Our target is the stress responsive A/B barrel domain-containing protein from Verticillium: MTINRITLFKIAKDEDRATLLGFYKTMQQTALKDGKPYILGVKAGVAAPNPRDQGYTVAVQSTFASTEDMAFYDNECAGHAKLKAFVKTVHEGAMMVYFENALE
And our starting binder is an antibody Fv, with residues numbered straight along each chain: VH: QVQLQQSGPEVVKPGASVKMSCKASGYNFEFHELHWVRQKPGQGLDWIGYIFSFNGKIDYDEKFKGKATLTSDTSTSTAYMELSSLRSEDTAVYYCAREKHFGFFSYGLAYWGQGTLVTVSS VL: DIVMTQSPDSLAVSLGERVTMNCKSSQSLSGYGSGDQNLAWYQQKPGQSPKLLIYWASFRESGVPDRFSGSGSGTDFTLTISSVQAEDVAVYYCQQWYYGATFGGGTKLEIK
Every structure and every verdict on binding that follows is computed, from a model's scoring of the interface, and none of it is measured.

We begin in the VH, with two mutations in CDR-H1, Tyr27Lys and Glu33Asp. The complex formed by the target and the binder bearing VH Tyr27Lys and Glu33Asp is likely looser than with the running best, which for now is the starting design. The model doesn't settle on a trustworthy pose for either version, so I have no contacts to explain this. What we can say is chemical: Lys27 swaps an aromatic ring for a flexible positive charge, while Asp33 keeps the negative charge on a shorter side chain. Which of the two hurts, we can't tell. The starting design stays.

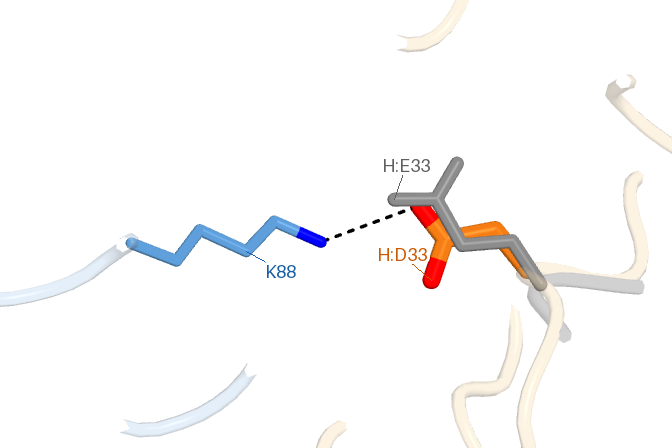
Close-up of VH Glu33Asp, with the old side chain in gray, the new one in orange and target residue Lys88 in blue. The close-ups each come from a single predicted structure, whose polar contacts are dashed; some don't hold up in repeat predictions, and the text doesn't count them.

Next round, one mutation in CDR-H2 and one in CDR-H3. If VH Phe54Tyr and Phe102Gln are introduced into the binder, binding to the target is predicted to weaken. Again there is no reliable pose before or after, so the contacts are silent. Tyr54 keeps the ring and adds a hydroxyl, a mild change. Gln102 gives up the ring altogether for a polar amide, and that may be the costlier swap, but the pair is tested together. The running best is unchanged.

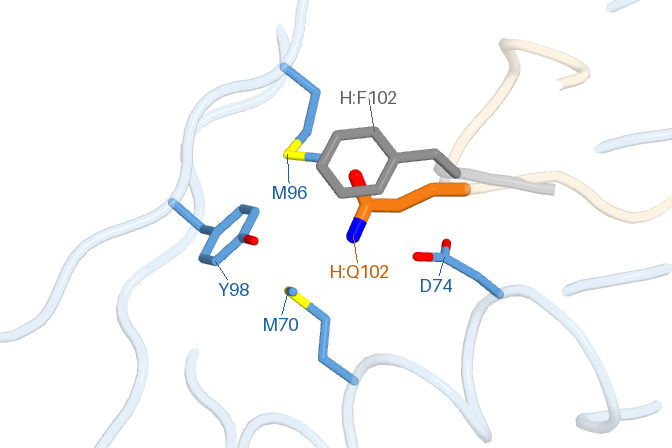
Close-up of VH Phe102Gln, old side chain gray and new one orange, with target residues Met70, Asp74, Met96 and Tyr98 in blue.

We stay with the same two loops. If VH Phe54Gln and His101Asp were made, binding of this binder to the target would probably be compromised. The model still offers no dependable pose, so this too goes unexplained by contacts. Gln54 removes an aromatic, hydrophobic side chain from CDR-H2, and Asp101 puts a short negative charge in CDR-H3 where a histidine was. Either could be responsible. We keep the starting design.

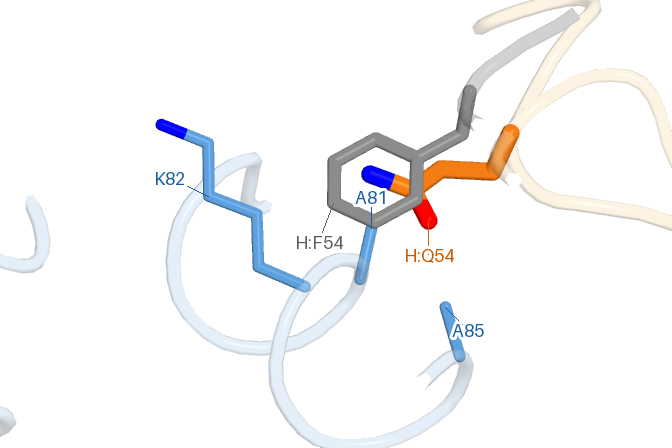
Close-up of VH Phe54Gln, old side chain gray and new one orange, with target residues Ala81, Lys82 and Ala85 in blue.

Now two neighbors in CDR-H3, Gly103Asp and Phe104Val. Next to the running best, the VH Gly103Asp and Phe104Val variant is predicted to bind the target better. This time the new design comes with a pose we can read. Asp103 lies at the edge of contact with the target's Lys84 and Lys88. Val104 packs against the target's Phe9, Lys84 and Val87, and its backbone hydrogen-bonds to His91. We have no old contacts to compare, but a small hydrophobic side chain plausibly suits the Phe9 and Val87 surface. Both mutations are carried forward.

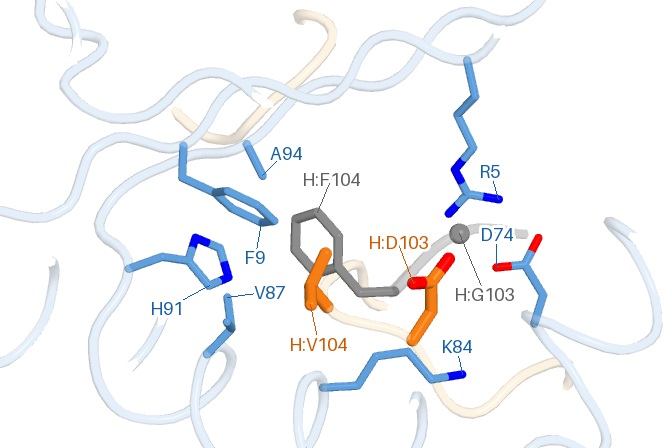
Close-up of VH Phe104Val and Gly103Asp, old side chains gray and new ones orange, with target residues Arg5, Phe9, Asp74, Lys84, Val87, His91 and Ala94 in blue.

With a pose in hand, we go to CDR-H1 and CDR-H2. I'd call VH Phe31Arg plus Phe54Val a loser for binding the target, and by a large predicted margin. In the running best, Phe31 packs on the target's Glu76, Ala78 and Ala81, and Phe54 packs on Ala81 and Lys82, all on one helical face. With the mutations, the confident pose is gone. Both changes remove an aromatic ring from that face, which probably explains the drop, though we can't divide the blame. Neither is kept.

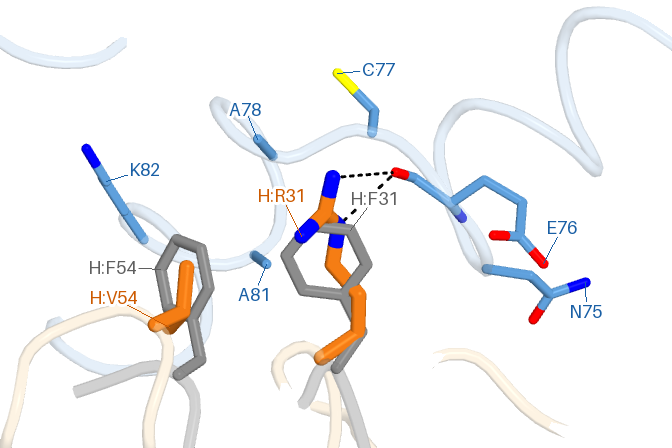
Close-up of VH Phe31Arg and Phe54Val, old side chains gray and new ones orange, with target residues Asn75, Glu76, Cys77, Ala78, Ala81 and Lys82 in blue.

This round has three mutations: VH Phe31Ile, VH Phe52Val and, in CDR-L1, VL Gly33Ser. The variant's affinity for the target is estimated to be far lower than that of the running best. Phe31 starts with its packing on the target's Glu76, Ala78 and Ala81. Phe52, in CDR-H2, just grazes the target's Ala85, and VL Gly33 sits lightly by Tyr56, Gly93 and Ala94. None of these contacts can be read with confidence afterward. Ile31 is still hydrophobic, so the loss may mean that a flat aromatic ring matters there, but three changes at once leave that open. We go back to the running best.

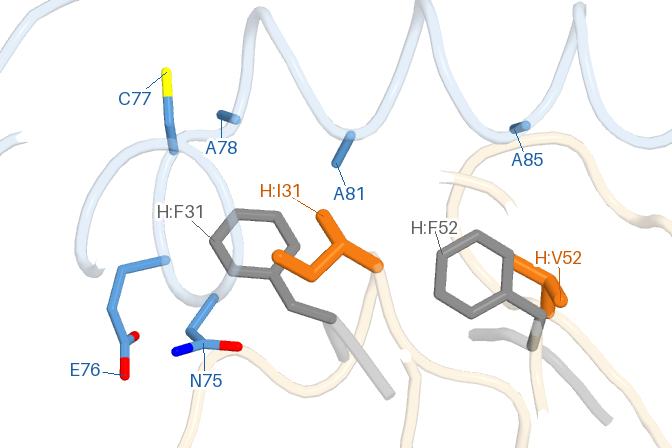
Close-up of VH Phe31Ile and Phe52Val, old side chains gray and new ones orange, with target residues Asn75, Glu76, Cys77, Ala78, Ala81 and Ala85 in blue.

Three more, spread over three loops: VH Phe54Tyr, VH Val104Ile and VL Ser34Asp. The complex formed by the target and the binder bearing them is likely looser than with the running best. Before the change, Phe54 packs on the target's Ala81 and Lys82, and Val104 holds Phe9, Lys84 and Val87 along with its backbone hydrogen bond to His91. VL Ser34 has no lasting contact to lose. After it, no pose is reliable. Ile104 is only slightly larger than valine, so perhaps space is tight there, but that is a guess. The running best stands.

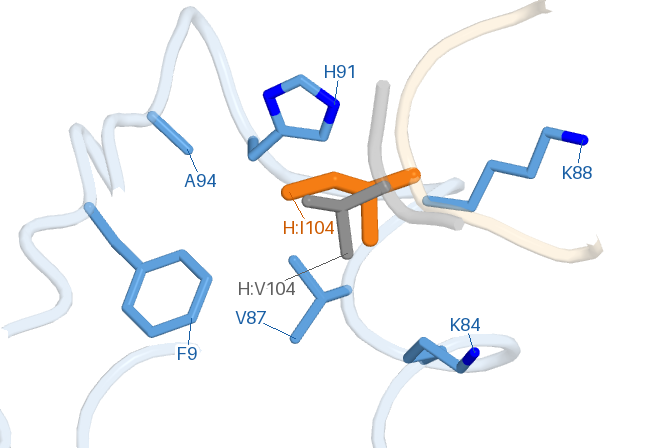
Close-up of VH Val104Ile, old side chain gray and new one orange, with target residues Phe9, Lys84, Val87, Lys88, His91 and Ala94 in blue.

Back to the VH, with Phe31Tyr and His32Tyr in CDR-H1 and Lys100Leu in CDR-H3. If these three are introduced into the binder, binding to the target is predicted to improve. Phe31 had been on the target's Glu76, Ala78 and Ala81; Tyr31 packs on Ala81, Lys82 and Ala85. His32 only skimmed Asn75, while Tyr32 packs on Ala81. Residue 100 has no steady contact with the target in either version. The likeliest reason is the broader aromatic cover over the alanines, though the three mutations aren't separated. All three move forward.

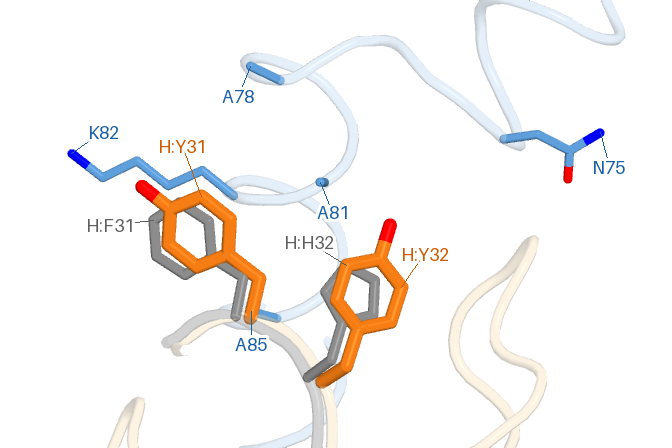
Close-up of VH Phe31Tyr and His32Tyr, the old binder laid onto the new pose, old side chains gray and new ones orange, with target residues Asn75, Ala78, Ala81, Lys82 and Ala85 in blue.

Then CDR-H3 again. If VH His101Phe and Phe102Leu were made, binding of this binder to the target would probably be improved. His101 packs on the target's Lys84 and makes a backbone hydrogen bond to it. Phe101 keeps both and also packs on Lys88. At 102, phenylalanine's backbone hydrogen bond to Lys84 gives way to light touches from Leu102 on Asp74, Asn75 and Lys84. There is a price, too: Val104 loses its packing on Lys84 and its backbone hydrogen bond to His91. The larger ring at 101, lying over two lysine side chains, may outweigh that. The pair is carried forward.

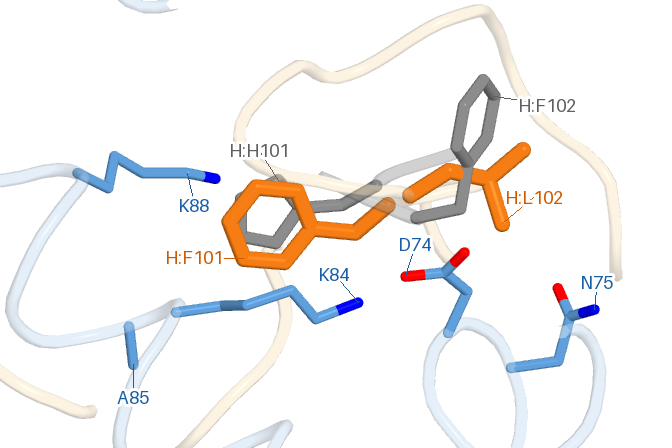
Close-up of VH His101Phe and Phe102Leu, old side chains gray and new ones orange, with target residues Asp74, Asn75, Lys84, Ala85 and Lys88 in blue.

In CDR-H1 we now try Tyr31Phe with Glu33Ile. Next to the running best, the VH Tyr31Phe and Glu33Ile variant is predicted to bind the target far worse. Glu33 forms a salt bridge with the target's Lys88, and Ile33 can only pack on that lysine. Phe31 drops Lys82 and Ala85, keeps Ala81 and picks up Ala78. The whole pose shifts, so some VH contacts appear, such as Lys57 on the target's Thr89, and others vanish, such as Tyr32 on Ala81. Losing the charge pair with Lys88 is a reasonable suspect, but Tyr31Phe shares the round. Neither mutation stays.

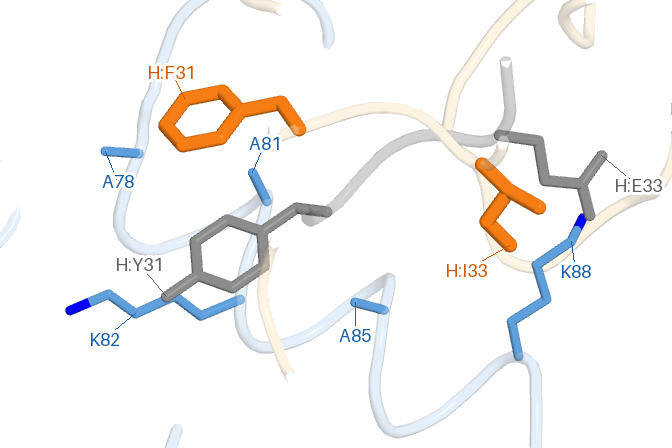
Close-up of VH Tyr31Phe and Glu33Ile, old side chains gray and new ones orange, with target residues Ala78, Ala81, Lys82, Ala85 and Lys88 in blue.

Now VH Asn28Thr in CDR-H1 and Phe101Glu in CDR-H3. I'd call the pair a winner for binding the target, as the model predicts it. Residue 28 brushes the target's Ala78 before and after. At 101, phenylalanine's packing on Lys84 and Lys88 becomes a pair of salt bridges from Glu101 to the same lysines, and the backbone hydrogen bond moves from Lys84 to Asn75. The pose shifts as well: the VH's Gln1 and Val2 reach the target's Glu76, and Tyr32's side chain hydrogen-bonds to the backbone of Asp74, while Glu33 lets go of Lys88 and Phe52 loses its packing. Opposite charges meeting at 101 probably help most. Both mutations go into the running best.

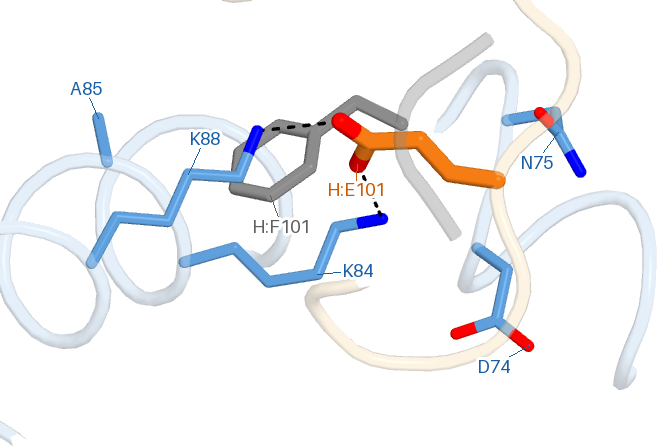
Close-up of VH Phe101Glu, old side chain gray and new one orange, with target residues Asp74, Asn75, Lys84, Ala85 and Lys88 in blue.

What about putting the ring back at 101, with a tyrosine at 54? The affinity of the VH Phe54Tyr and Glu101Phe variant for the target is estimated to be lower than that of the running best. Tyr54 actually gains neighbors, packing on the target's Phe86 and Thr89 as well as Ala85. Phe101 trades the two salt bridges for packing on Lys84 and Lys88. Glu33 recovers its salt bridge with Lys88, but the contacts of Gln1 and Val2 with Glu76 go, as does Tyr32's hydrogen bond. So the loss fits the missing charge pairs at 101 better than anything at 54. We leave the running best alone.

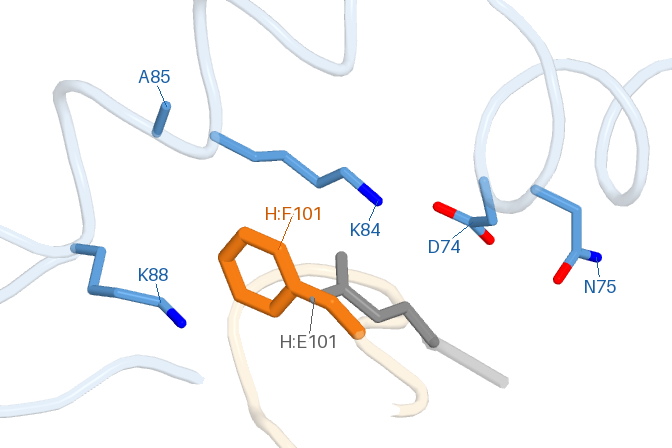
Close-up of VH Glu101Phe, old side chain gray and new one orange, with target residues Asp74, Asn75, Lys84, Ala85 and Lys88 in blue.

The same two VH mutations return, Phe54Tyr and Glu101Phe, joined by VL Gly33Lys. The complex formed by the target and this triple variant is likely looser than with the running best. The VH contacts change just as they did a moment ago, with the salt bridges from Glu101 lost and those around Glu33 and Phe52 regained. The newcomer, VL Lys33, merely skims the target's His91. That faint contact doesn't appear to make up for the lost charge pairs. Nothing is carried forward.

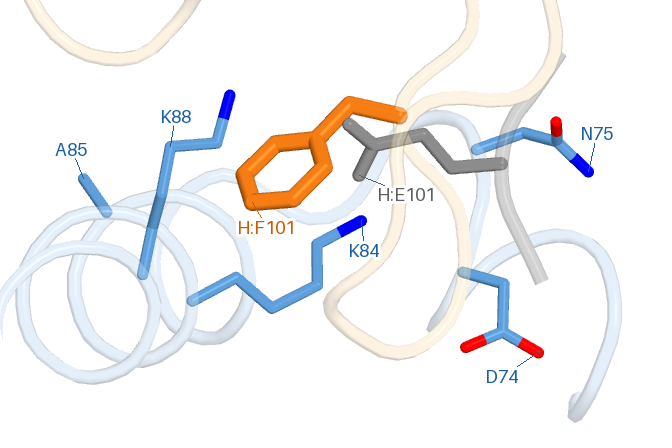
Close-up of VH Glu101Phe, old side chain gray and new one orange, with target residues Asp74, Asn75, Lys84, Ala85 and Lys88 in blue.

Let's give the VL a round of its own. If VL Gly33Lys and Ser34Leu are introduced into the binder, binding to the target is predicted to stay about the same. Both residues are in CDR-L1, and neither has a steady contact with the target, old or new. A charge and a greasy side chain probably make little difference where they meet nothing. The running best keeps its glycine and serine.

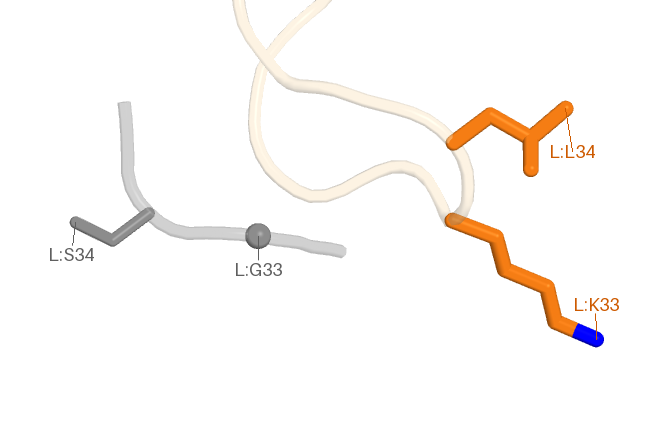
Close-up of VL Gly33Lys and Ser34Leu, the old binder laid onto the new pose, old side chains gray and new ones orange, with no target residue close enough to be drawn.

Here Phe54Tyr in the VH is paired with Ser30Phe in the VL. If both were made, binding of this binder to the target would probably be untouched. Tyr54 packs on the target's Ala85, just as Phe54 does, and VL residue 30 has no steady contact either way. The ring seems to be what counts at 54, with the extra hydroxyl adding little. The running best is kept as it is.

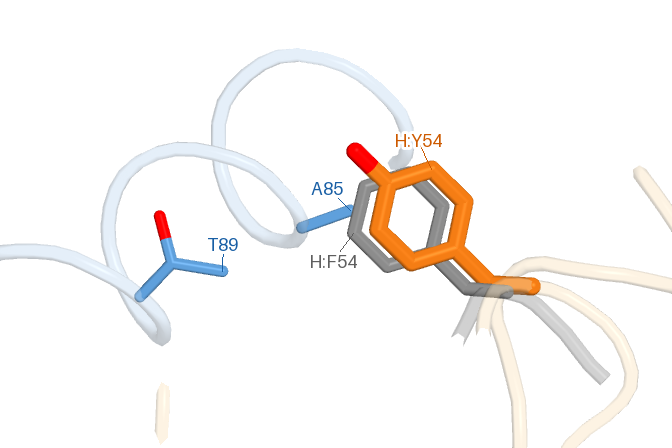
Close-up of VH Phe54Tyr, old side chain gray and new one orange, with target residues Ala85 and Thr89 in blue.

That was the last round, so the overall best is the design that took in VH Asn28Thr and Phe101Glu, on top of the earlier gains. It is predicted to bind far better than the start, and its VL never changed: VH: QVQLQQSGPEVVKPGASVKMSCKASGYTFEYYELHWVRQKPGQGLDWIGYIFSFNGKIDYDEKFKGKATLTSDTSTSTAYMELSSLRSEDTAVYYCARELELDVFSYGLAYWGQGTLVTVSS VL: DIVMTQSPDSLAVSLGERVTMNCKSSQSLSGYGSGDQNLAWYQQKPGQSPKLLIYWASFRESGVPDRFSGSGSGTDFTLTISSVQAEDVAVYYCQQWYYGATFGGGTKLEIK

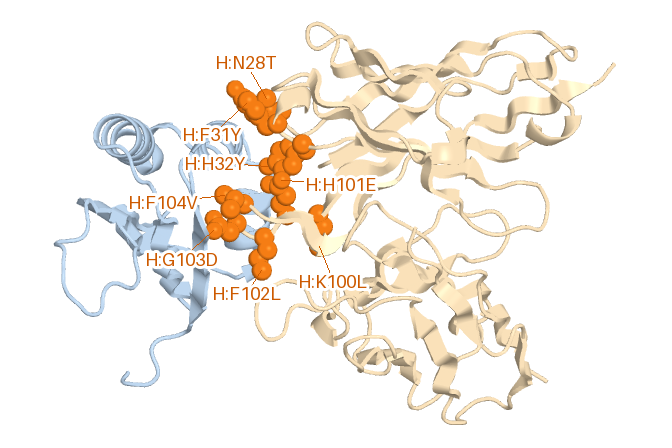
The whole final complex, target in pale blue and binder in pale orange, with the side chains that differ from the start as orange spheres.

So what does this target want from a binder? The predictions favor a VH-led interface on the helical stretch from Asp74 to Lys88, reaching over to His91 and Ala94.

At VH 31 and 32, they favor aromatic side chains, tyrosine above all, over Ala81 and its neighbors. Arginine and isoleucine at 31 both came with large losses, though always in company. VH 54 also wants a ring: tyrosine looks about as good as phenylalanine in the final setting, whereas glutamine and valine came with losses.

At VH 101, glutamate is favored, facing Lys84 and Lys88. Phenylalanine beat histidine there, and glutamate then beat phenylalanine, each time with a partner mutation. Aspartate fared poorly in the starting design, so negative charge alone may not be enough. Keep VH 33 acidic too, with less certainty, since its salt bridge is absent from the final pose.

At VH 103 and 104, aspartate and valine work as a pair. In the final model Asp103 forms a salt bridge with the target's Arg5, despite sitting near the like-charged Asp74, and Val104 packs around Val87 and His91. Beside them, Arg98 hydrogen-bonds to Asn75 and Phe105 packs on His91 and Ala94. Neither was ever varied, so I'd leave both alone.

What to avoid, then, is stripping the rings from VH 31 or 54, or the negative charge from 101. And don't expect much from CDR-L1 in this pose, where new side chains find almost nothing to touch.